The starting design was a 66-residue minibinder that laid two helices against a largely helical surface of its target, the type I-E CRISPR-associated protein Cse2/CasB from Mycobacteriaceae.

Target sequence: MTDTTTAGAERELTREQRFIRRLAAAHASRTIGALMNWHPGVIDARVIALTQDADETEYTPWGLTGKAFAVFHSGLRDVRYGYAGTGIGSWARRVDADPVAVERLIATLARAQTPLDLDRALTALARMNPRSPRFSPHWHTVLDELIGWADPTRRDQVRFTWARDYYTYTPPAATPGATGRGANDDC

Starting design: NLTPGEAMLLDVMGNWKRALREVEARLAAGGNSGEEEAELEAARAMLRSNIATLQAIYDRVRRARQ

Computed backbone of the complex, before any changes:
Amino acid sequence: MTDTTTAGAERELTREQRFIRRLAAAHASRTIGALMNWHPGVIDARVIALTQDADETEYTPWGLTGKAFAVFHSGLRDVRYGYAGTGIGSWARRVDADPVAVERLIATLARAQTPLDLDRALTALARMNPRSPRFSPHWHTVLDELIGWADPTRRDQVRFTWARDYYTYTPPAATPGATGRGANDDC
Amino acid sequence: NLTPGEAMLLDVMGNWKRALREVEARLAAGGNSGEEEAELEAARAMLRSNIATLQAIYDRVRRARQ
Repeated sequence: MTDTTTAGAERELTREQRFIRRLAAAHASRTIGALMNWHPGVIDARVIALTQDADETEYTPWGLTGKAFAVFHSGLRDVRYGYAGTGIGSWARRVDADPVAVERLIATLARAQTPLDLDRALTALARMNPRSPRFSPHWHTVLDELIGWADPTRRDQVRFTWARDYYTYTPPAATPGATGRGANDDC
Repeated sequence: NLTPGEAMLLDVMGNWKRALREVEARLAAGGNSGEEEAELEAARAMLRSNIATLQAIYDRVRRARQ
């Protein structure tokens, strides 16, 4: 046994980790509902409290993340946590929904000009069932991506990441007679 | 006649292509410090790589539809 005891008690959580923990606690206590009705530009004291660690310029990205978290977990008892690096583009790839509808959502996200554009598409994505019942995006990664999108100097890199990640699954190299890869992706 | 995904890929590539043209113009014009030139060359390399990545994806997606 190390003397460090080290546990999380000696290690300060980052503000992002505190936020995700706060969302999980609000979900467990059924007090996360203010986020379900929130939209970019709305000032709501309950949402401000949940996003209290955000810098002033980050309020909207944190609100969008919290809303997507709340919508995603609607009807779930347990909070889901994703694999690190699983962002919005990978998330869209993993939903079990009409492929045309999903393609429209990721295109809307990657072409979004305003936070309201993001809000609508992200909320729709969060309502879709994952292909695996245990799948979740990594909420810290989602937050980082939305913060990046809100910064005009980083936005195009975020859009690149979403577009690339959505198409990152490379189907197996063409097998004899295999065609219809695009149709297969439509599943 | 483009799918939403194809249109997305072209739009995102277009943003990078505009940025690449700006970087290439600055390199061609000269007058940059050694540090600035190194930064512009790194930016050019990154932009070319991102464009190539999206171009390869776009070409694959188009072929799968034909």

All structures here were computed, as was every verdict on whether an edit strengthened, weakened or preserved binding; nothing was measured. On the binder's first helix, Pro4, Met8 and Asp11 met the target between Arg104 and Arg111, while Met8, Leu9, Val12, Asn15 and Trp16 lay along the stretch from Asp156 to Tyr167. The second helix, from Asn50 to Val61, faced the target's Phe160, Arg164 and Tyr167. Each step edited the binder and was compared with the template, meaning the best design up to that point.

The first step combined L9M/V61A. Leu9 and Val61, one from each binder helix, both rested against the target's Tyr167. With L9M/V61A, predicted binding weakened sharply, and the variant could not be placed on the target with confidence. A more flexible chain on one side and a smaller one on the other may have loosened the fit around the tyrosine, but the effects of the two edits could not be separated.

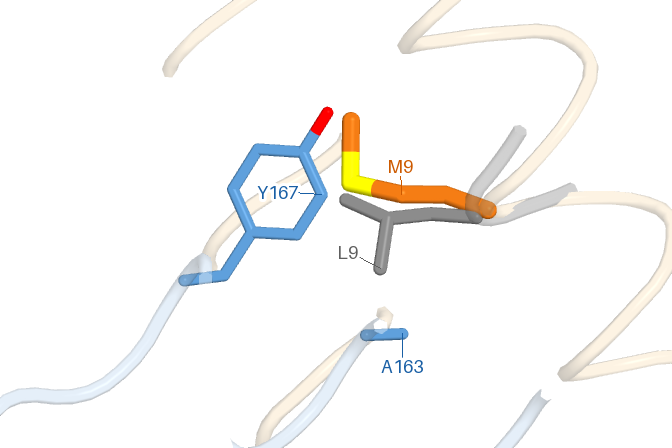
L9M beside target Ala163 and Tyr167, with the old side chain in gray, the new one in orange and target residues in blue. In every panel, a dashed line is a polar contact in that particular model; some don't hold up in repeat predictions, and the text doesn't count them.

M8Q altered a first-helix methionine that reached across the target's Ile106, Ala107, Ala110, Ala163 and Tyr167. This edit pushed predicted binding steeply downward, and no reliable bound arrangement emerged. Glutamine is close to methionine in length, so the likely problem was a polar amide in a mostly nonpolar pocket.

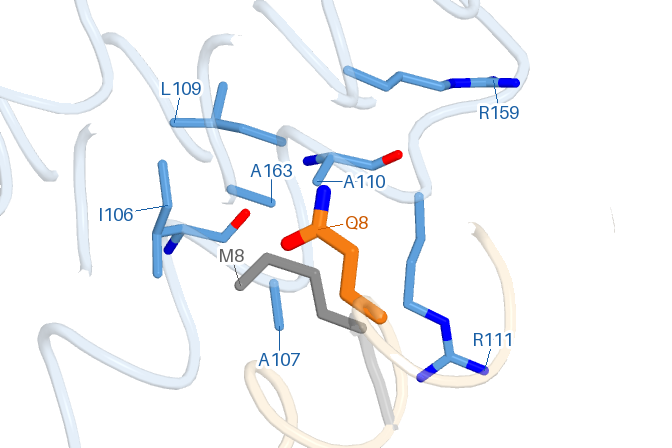
M8Q, laid onto the earlier design's pose, among target Ile106, Ala107, Leu109, Ala110, Arg111, Arg159 and Ala163.

L54Y replaced a second-helix leucine that lay against the target's Phe160. When the binder took on L54Y, its modelled engagement was severely impaired. The tyrosine contacted Phe160 and Ala163 and hydrogen-bonded to the backbone of Arg159 and Phe160. However, the binder's Met8 traded Ile106 and Tyr167 for Arg111, and Val12 lost Arg159. The larger ring probably disturbed the seating of the first helix, at a cost the new bonds could not repay.

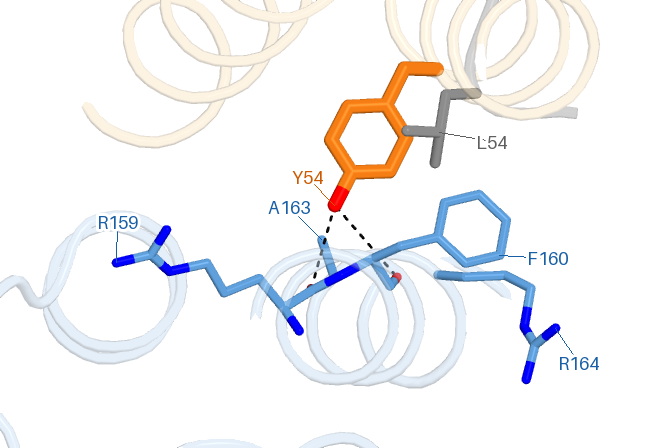
L54Y with target Arg159, Phe160, Ala163 and Arg164.

V61M lengthened the second-helix residue beside the target's Tyr167. This variant was predicted to be a worse binder than the template. Met61 still touched the tyrosine and the binder's Met8 gained Arg111, but Thr53 came away from the target's Arg164. A compact, branched side chain may have let this helix sit closer than a long one did.

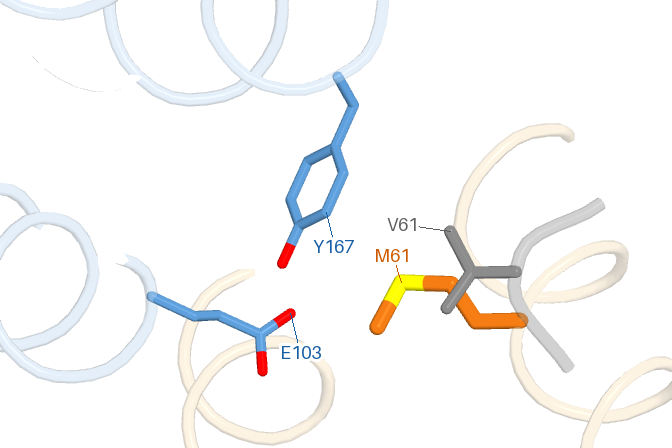
V61M with target Glu103 and Tyr167.

N15Q added a methylene to a first-helix asparagine that touched and hydrogen-bonded to the target's Asp156. Once N15Q was made, computed binding was poorer. Gln15 stayed in contact with the aspartate but lost the hydrogen bond, suggesting that the shorter side chain held its amide at a more suitable distance.

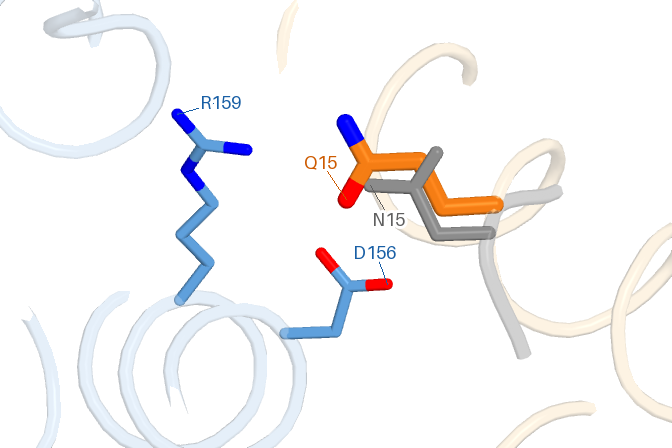
N15Q with target Asp156 and Arg159.

G5E introduced a side chain early in the first helix, where glycine only grazed the target's Glu103 and Tyr167. With G5E, predicted binding fell heavily, and the complex had no dependable orientation. There may have been little room for a side chain here, and a carboxylate could also have been repelled by Glu103. Up to this point, the starting design remained the template.

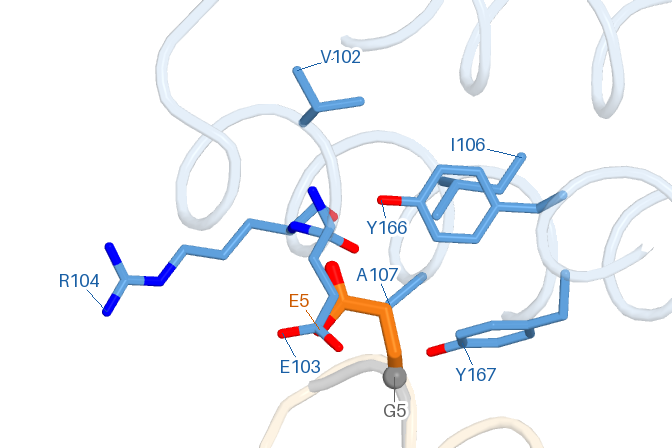
G5E, laid onto the earlier design's pose, near target Val102, Glu103, Arg104, Ile106, Ala107, Tyr166 and Tyr167.

N50Q/T53L changed neighboring turns of the second helix. Asn50 had touched the target's Phe160, and Thr53 both Phe160 and Arg164. The pair pushed predicted binding upward, and this variant became the template. Both new residues kept those partners, and the binder's Ile57 gained contact with Thr168. Leucine plausibly covered the ring and the aliphatic stem of the arginine better than threonine, while glutamine offered more reach. Both also favor helices more than the residues they replaced, but neither could be credited individually.

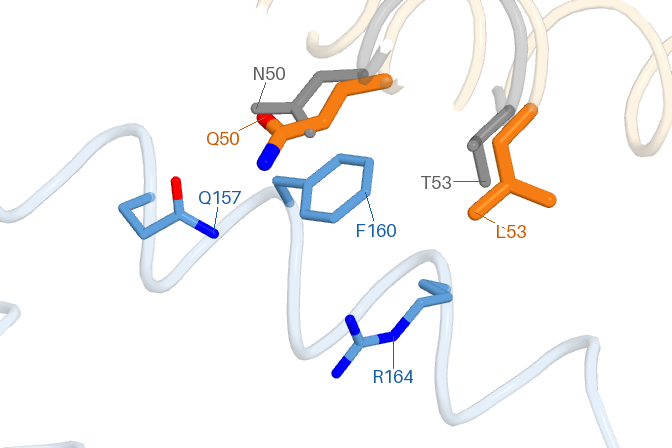
N50Q/T53L with target Gln157, Phe160 and Arg164.

V12M enlarged a first-helix valine set against the target's Arg159 and Phe160. When the binder took on V12M, its predicted engagement was impaired. Met12 reached Ala163 as well, and the binder's Gln50 formed a hydrogen bond to Gln157, but Asn15 no longer sat as snugly against Asp156. The extra length may have nudged the next turn of the helix out of position.

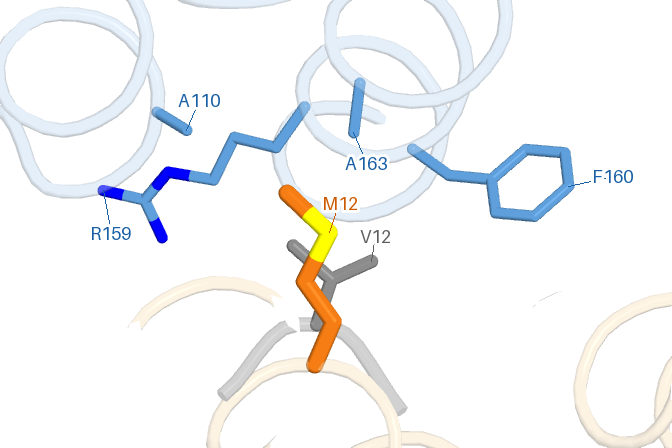
V12M with target Ala110, Arg159, Phe160 and Ala163.

V61K put a positive charge in place of the valine flanking the target's Tyr167. The variant was computed to be a much worse binder than the template. Lys61 kept the tyrosine contact and formed a salt bridge with Glu103, yet the binder's Ile57 lost Thr168 and Arg60 lost its hydrogen bond to the Tyr167 backbone. As with methionine, a long side chain here seemed to unsettle the second helix, and the ion pair did not compensate.

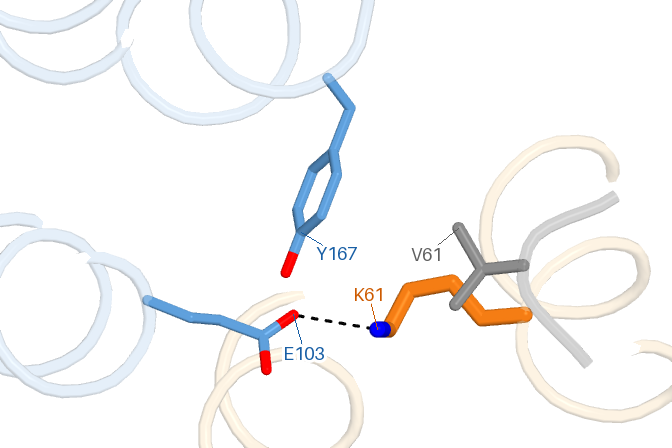
V61K with target Glu103 and Tyr167.

Q50S shortened the second-helix glutamine that lay against the target's Phe160. Once Q50S was made, predicted binding was far poorer. Serine still touched the ring, and the binder's Met8 gained Arg111, so the contacts did not explain so large a drop. The smaller residue may simply have covered less of the aromatic surface.

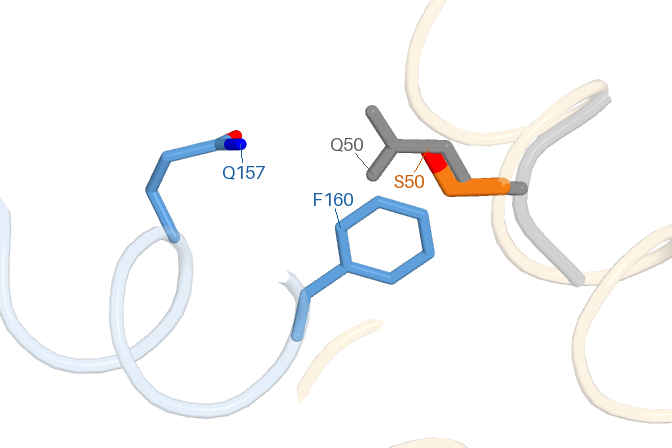
Q50S with target Gln157 and Phe160.

L53I exchanged the leucine spanning the target's Phe160 and Arg164 for its isomer. With L53I, predicted binding held about steady, and the template was retained. Ile53 met the same residues, and the binder's Gln50 hydrogen-bonded to Gln157. Nonpolar bulk appeared to matter more here than the position of the branch.

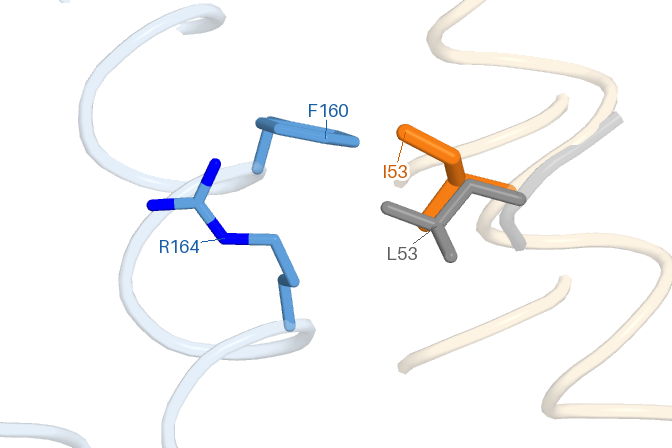
L53I with target Phe160 and Arg164.

L9Q placed an amide at the first-helix position where leucine met the target's Tyr167. This edit drove predicted binding far downward and left the binder's placement uncertain. The tyrosine probably needed a nonpolar neighbor on this side. The earlier methionine variant had also fared badly, so leucine's shape might have mattered too, although V61A confounded that comparison.

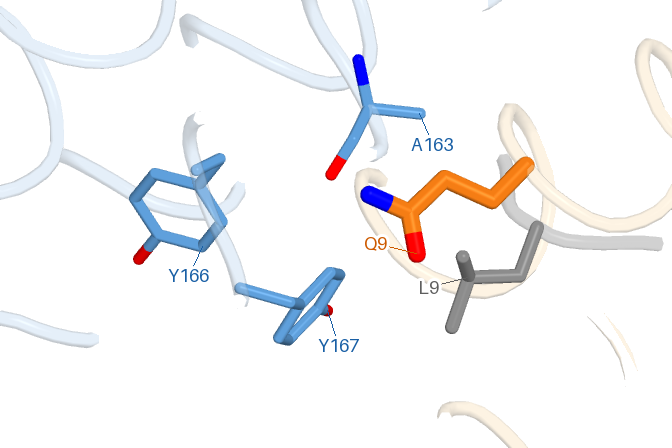
L9Q, laid onto the earlier design's pose, near target Ala163, Tyr166 and Tyr167.

D11F substituted an aromatic ring for the first-helix aspartate, which lay against the target's Arg111 and formed a salt bridge with it. When the binder took on D11F, its predicted engagement was enhanced, and the edit joined N50Q/T53L in the template. Phe11 gave up the salt bridge but contacted both Arg111 and Arg159. Arginine offers a nonpolar stem and a flat, charged head that can stack with a ring, and such contacts may have been worth more than an ion pair competing with water.

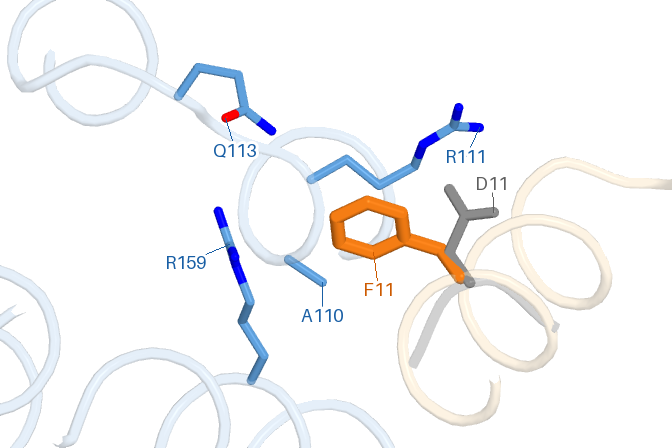
D11F with target Ala110, Arg111, Gln113 and Arg159.

A7E added a negative charge on the first helix, where alanine only brushed the target's Arg111. The variant was predicted to be about as good a binder as the template, and was not carried forward. Glu7 likewise made only glancing contact and formed no salt bridge, presumably because the position was too peripheral.

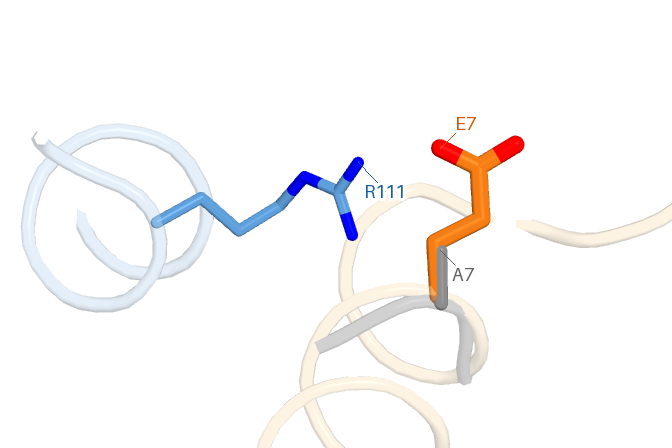
A7E with target Arg111.

A19N changed an alanine farther along the first helix that had no consistent contact with the target. Once A19N was made, computed binding was poorer. Asn19 just reached Asp156, while a hydrogen bond that the template made from its Gly5 backbone to the target's Glu103 disappeared. The contacts offered no clear link between these distant sites, though asparagine's lower helix propensity may have contributed.

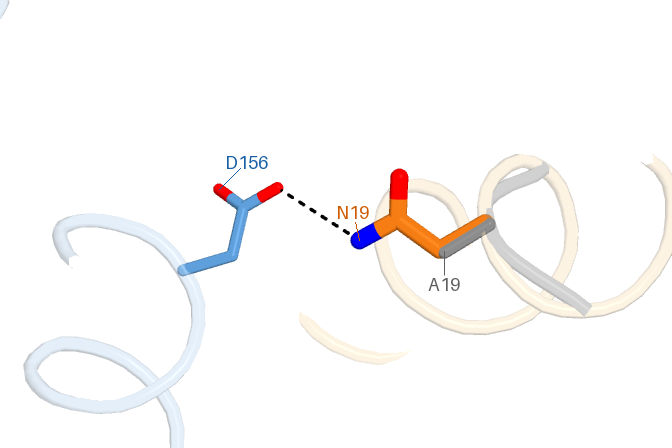
A19N with target Asp156.

F11M replaced the binder's ring between the target's Arg111 and Arg159 with a flexible nonpolar chain. With F11M, predicted binding weakened. Met11 touched Ala110 and Arg111 but not Arg159. This suggested that phenylalanine's advantage came from a broad aromatic face able to meet both arginines, beyond hydrophobicity alone.

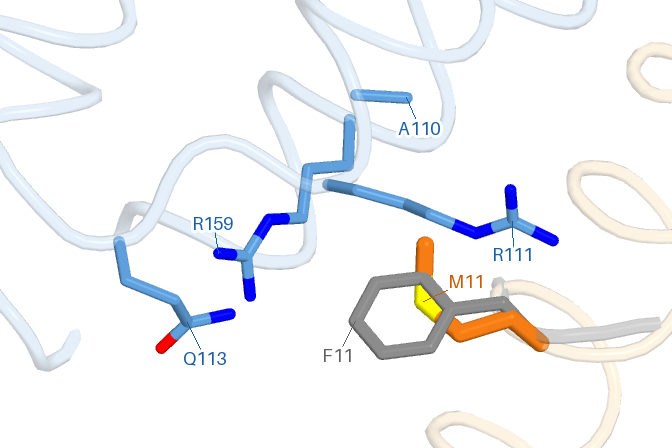
F11M with target Ala110, Arg111, Gln113 and Arg159.

W16L reduced a first-helix tryptophan that spread over the target's Asp156, Gln157 and Phe160. This edit moved predicted binding upward and was adopted into the template. Leu16 touched only Phe160, so added contact did not account for the gain. Leucine may have supplied the useful nonpolar surface without pressing a bulky ring against the polar aspartate and glutamine.

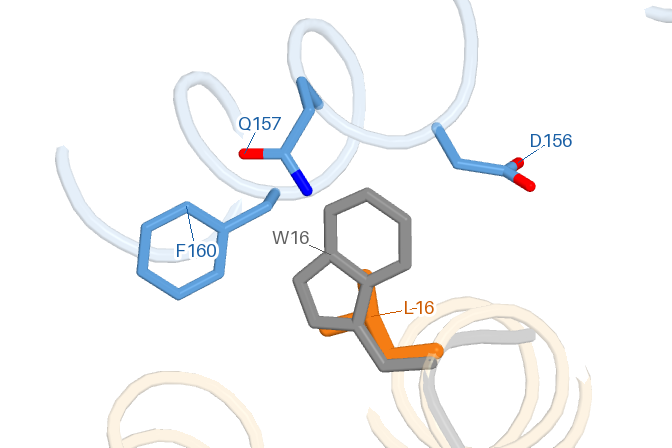
W16L with target Asp156, Gln157 and Phe160.

V12Q put a longer, polar residue in place of the valine against the target's Arg159 and Phe160. When the binder took on V12Q, its modelled engagement was greatly impaired. Gln12 still touched Arg159 and hydrogen-bonded to its backbone, but lost Phe160. The binder's Leu16 also left Phe160, and Pro4 lost a contact with Glu103. Together with V12M, this suggested that extra length was unwelcome here and that polarity added to the cost.

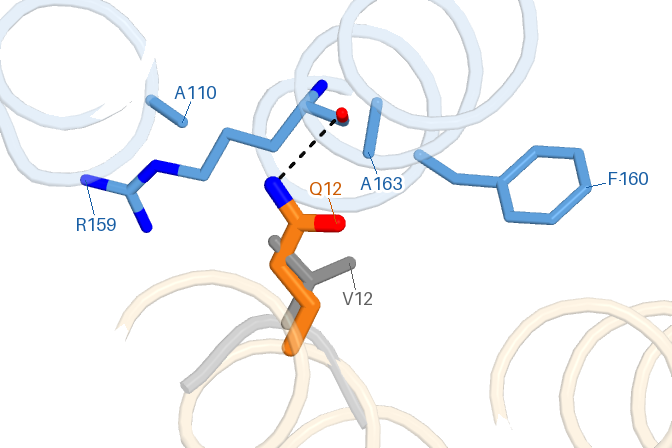
V12Q with target Ala110, Arg159, Phe160 and Ala163.

The best design overall carried D11F/W16L/N50Q/T53L. It was predicted to bind far better than the starting design, and its interface was modelled with confidence.

Final design: NLTPGEAMLLFVMGNLKRALREVEARLAAGGNSGEEEAELEAARAMLRSQIALLQAIYDRVRRARQ

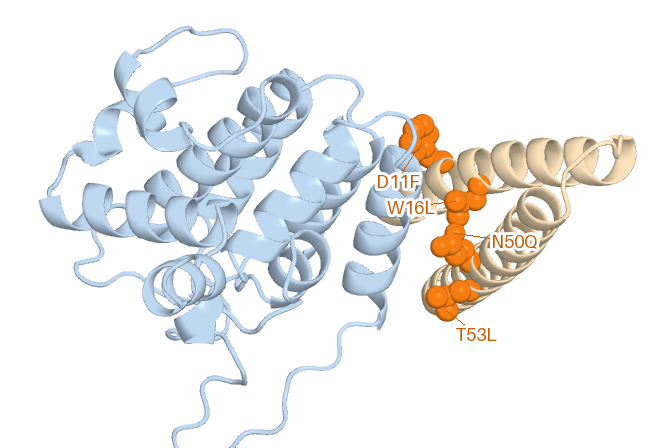
The whole final complex, with the target in pale blue, the binder in pale orange and the side chains that differ from the start as orange spheres.

Overall, the predictions favored close, mostly nonpolar coverage of the target's Phe160 and Tyr167. Around Phe160, the binder did best with a small valine at 12, leucines at 16 and 54, leucine or isoleucine at 53, and glutamine at 50, which in the final model also hydrogen-bonded to Gln157. Around Tyr167, the favored set was Leu9 and a compact Val61, accompanied by Ile57 and a backbone hydrogen bond from Arg60, neither of which was varied. The binder's Met8 occupied the nonpolar pocket formed by Ile106, Ala107, Ala110, Ala163 and Tyr167.

At the margins, the predictions preferred an aromatic ring at binder position 11 against the target's Arg111 and Arg159, asparagine at 15 to bond with Asp156, glycine at 5 beside Glu103, and alanine over asparagine at 19. Position 7 tolerated glutamate. They disfavored polar amides at 8, 9 and 12, longer side chains at 12, 15 and 61, large rings at 16 and 54, serine at 50 and glutamate at 5. New hydrogen bonds or salt bridges did not improve predicted binding when they came at the expense of the fit around the target's two aromatic residues.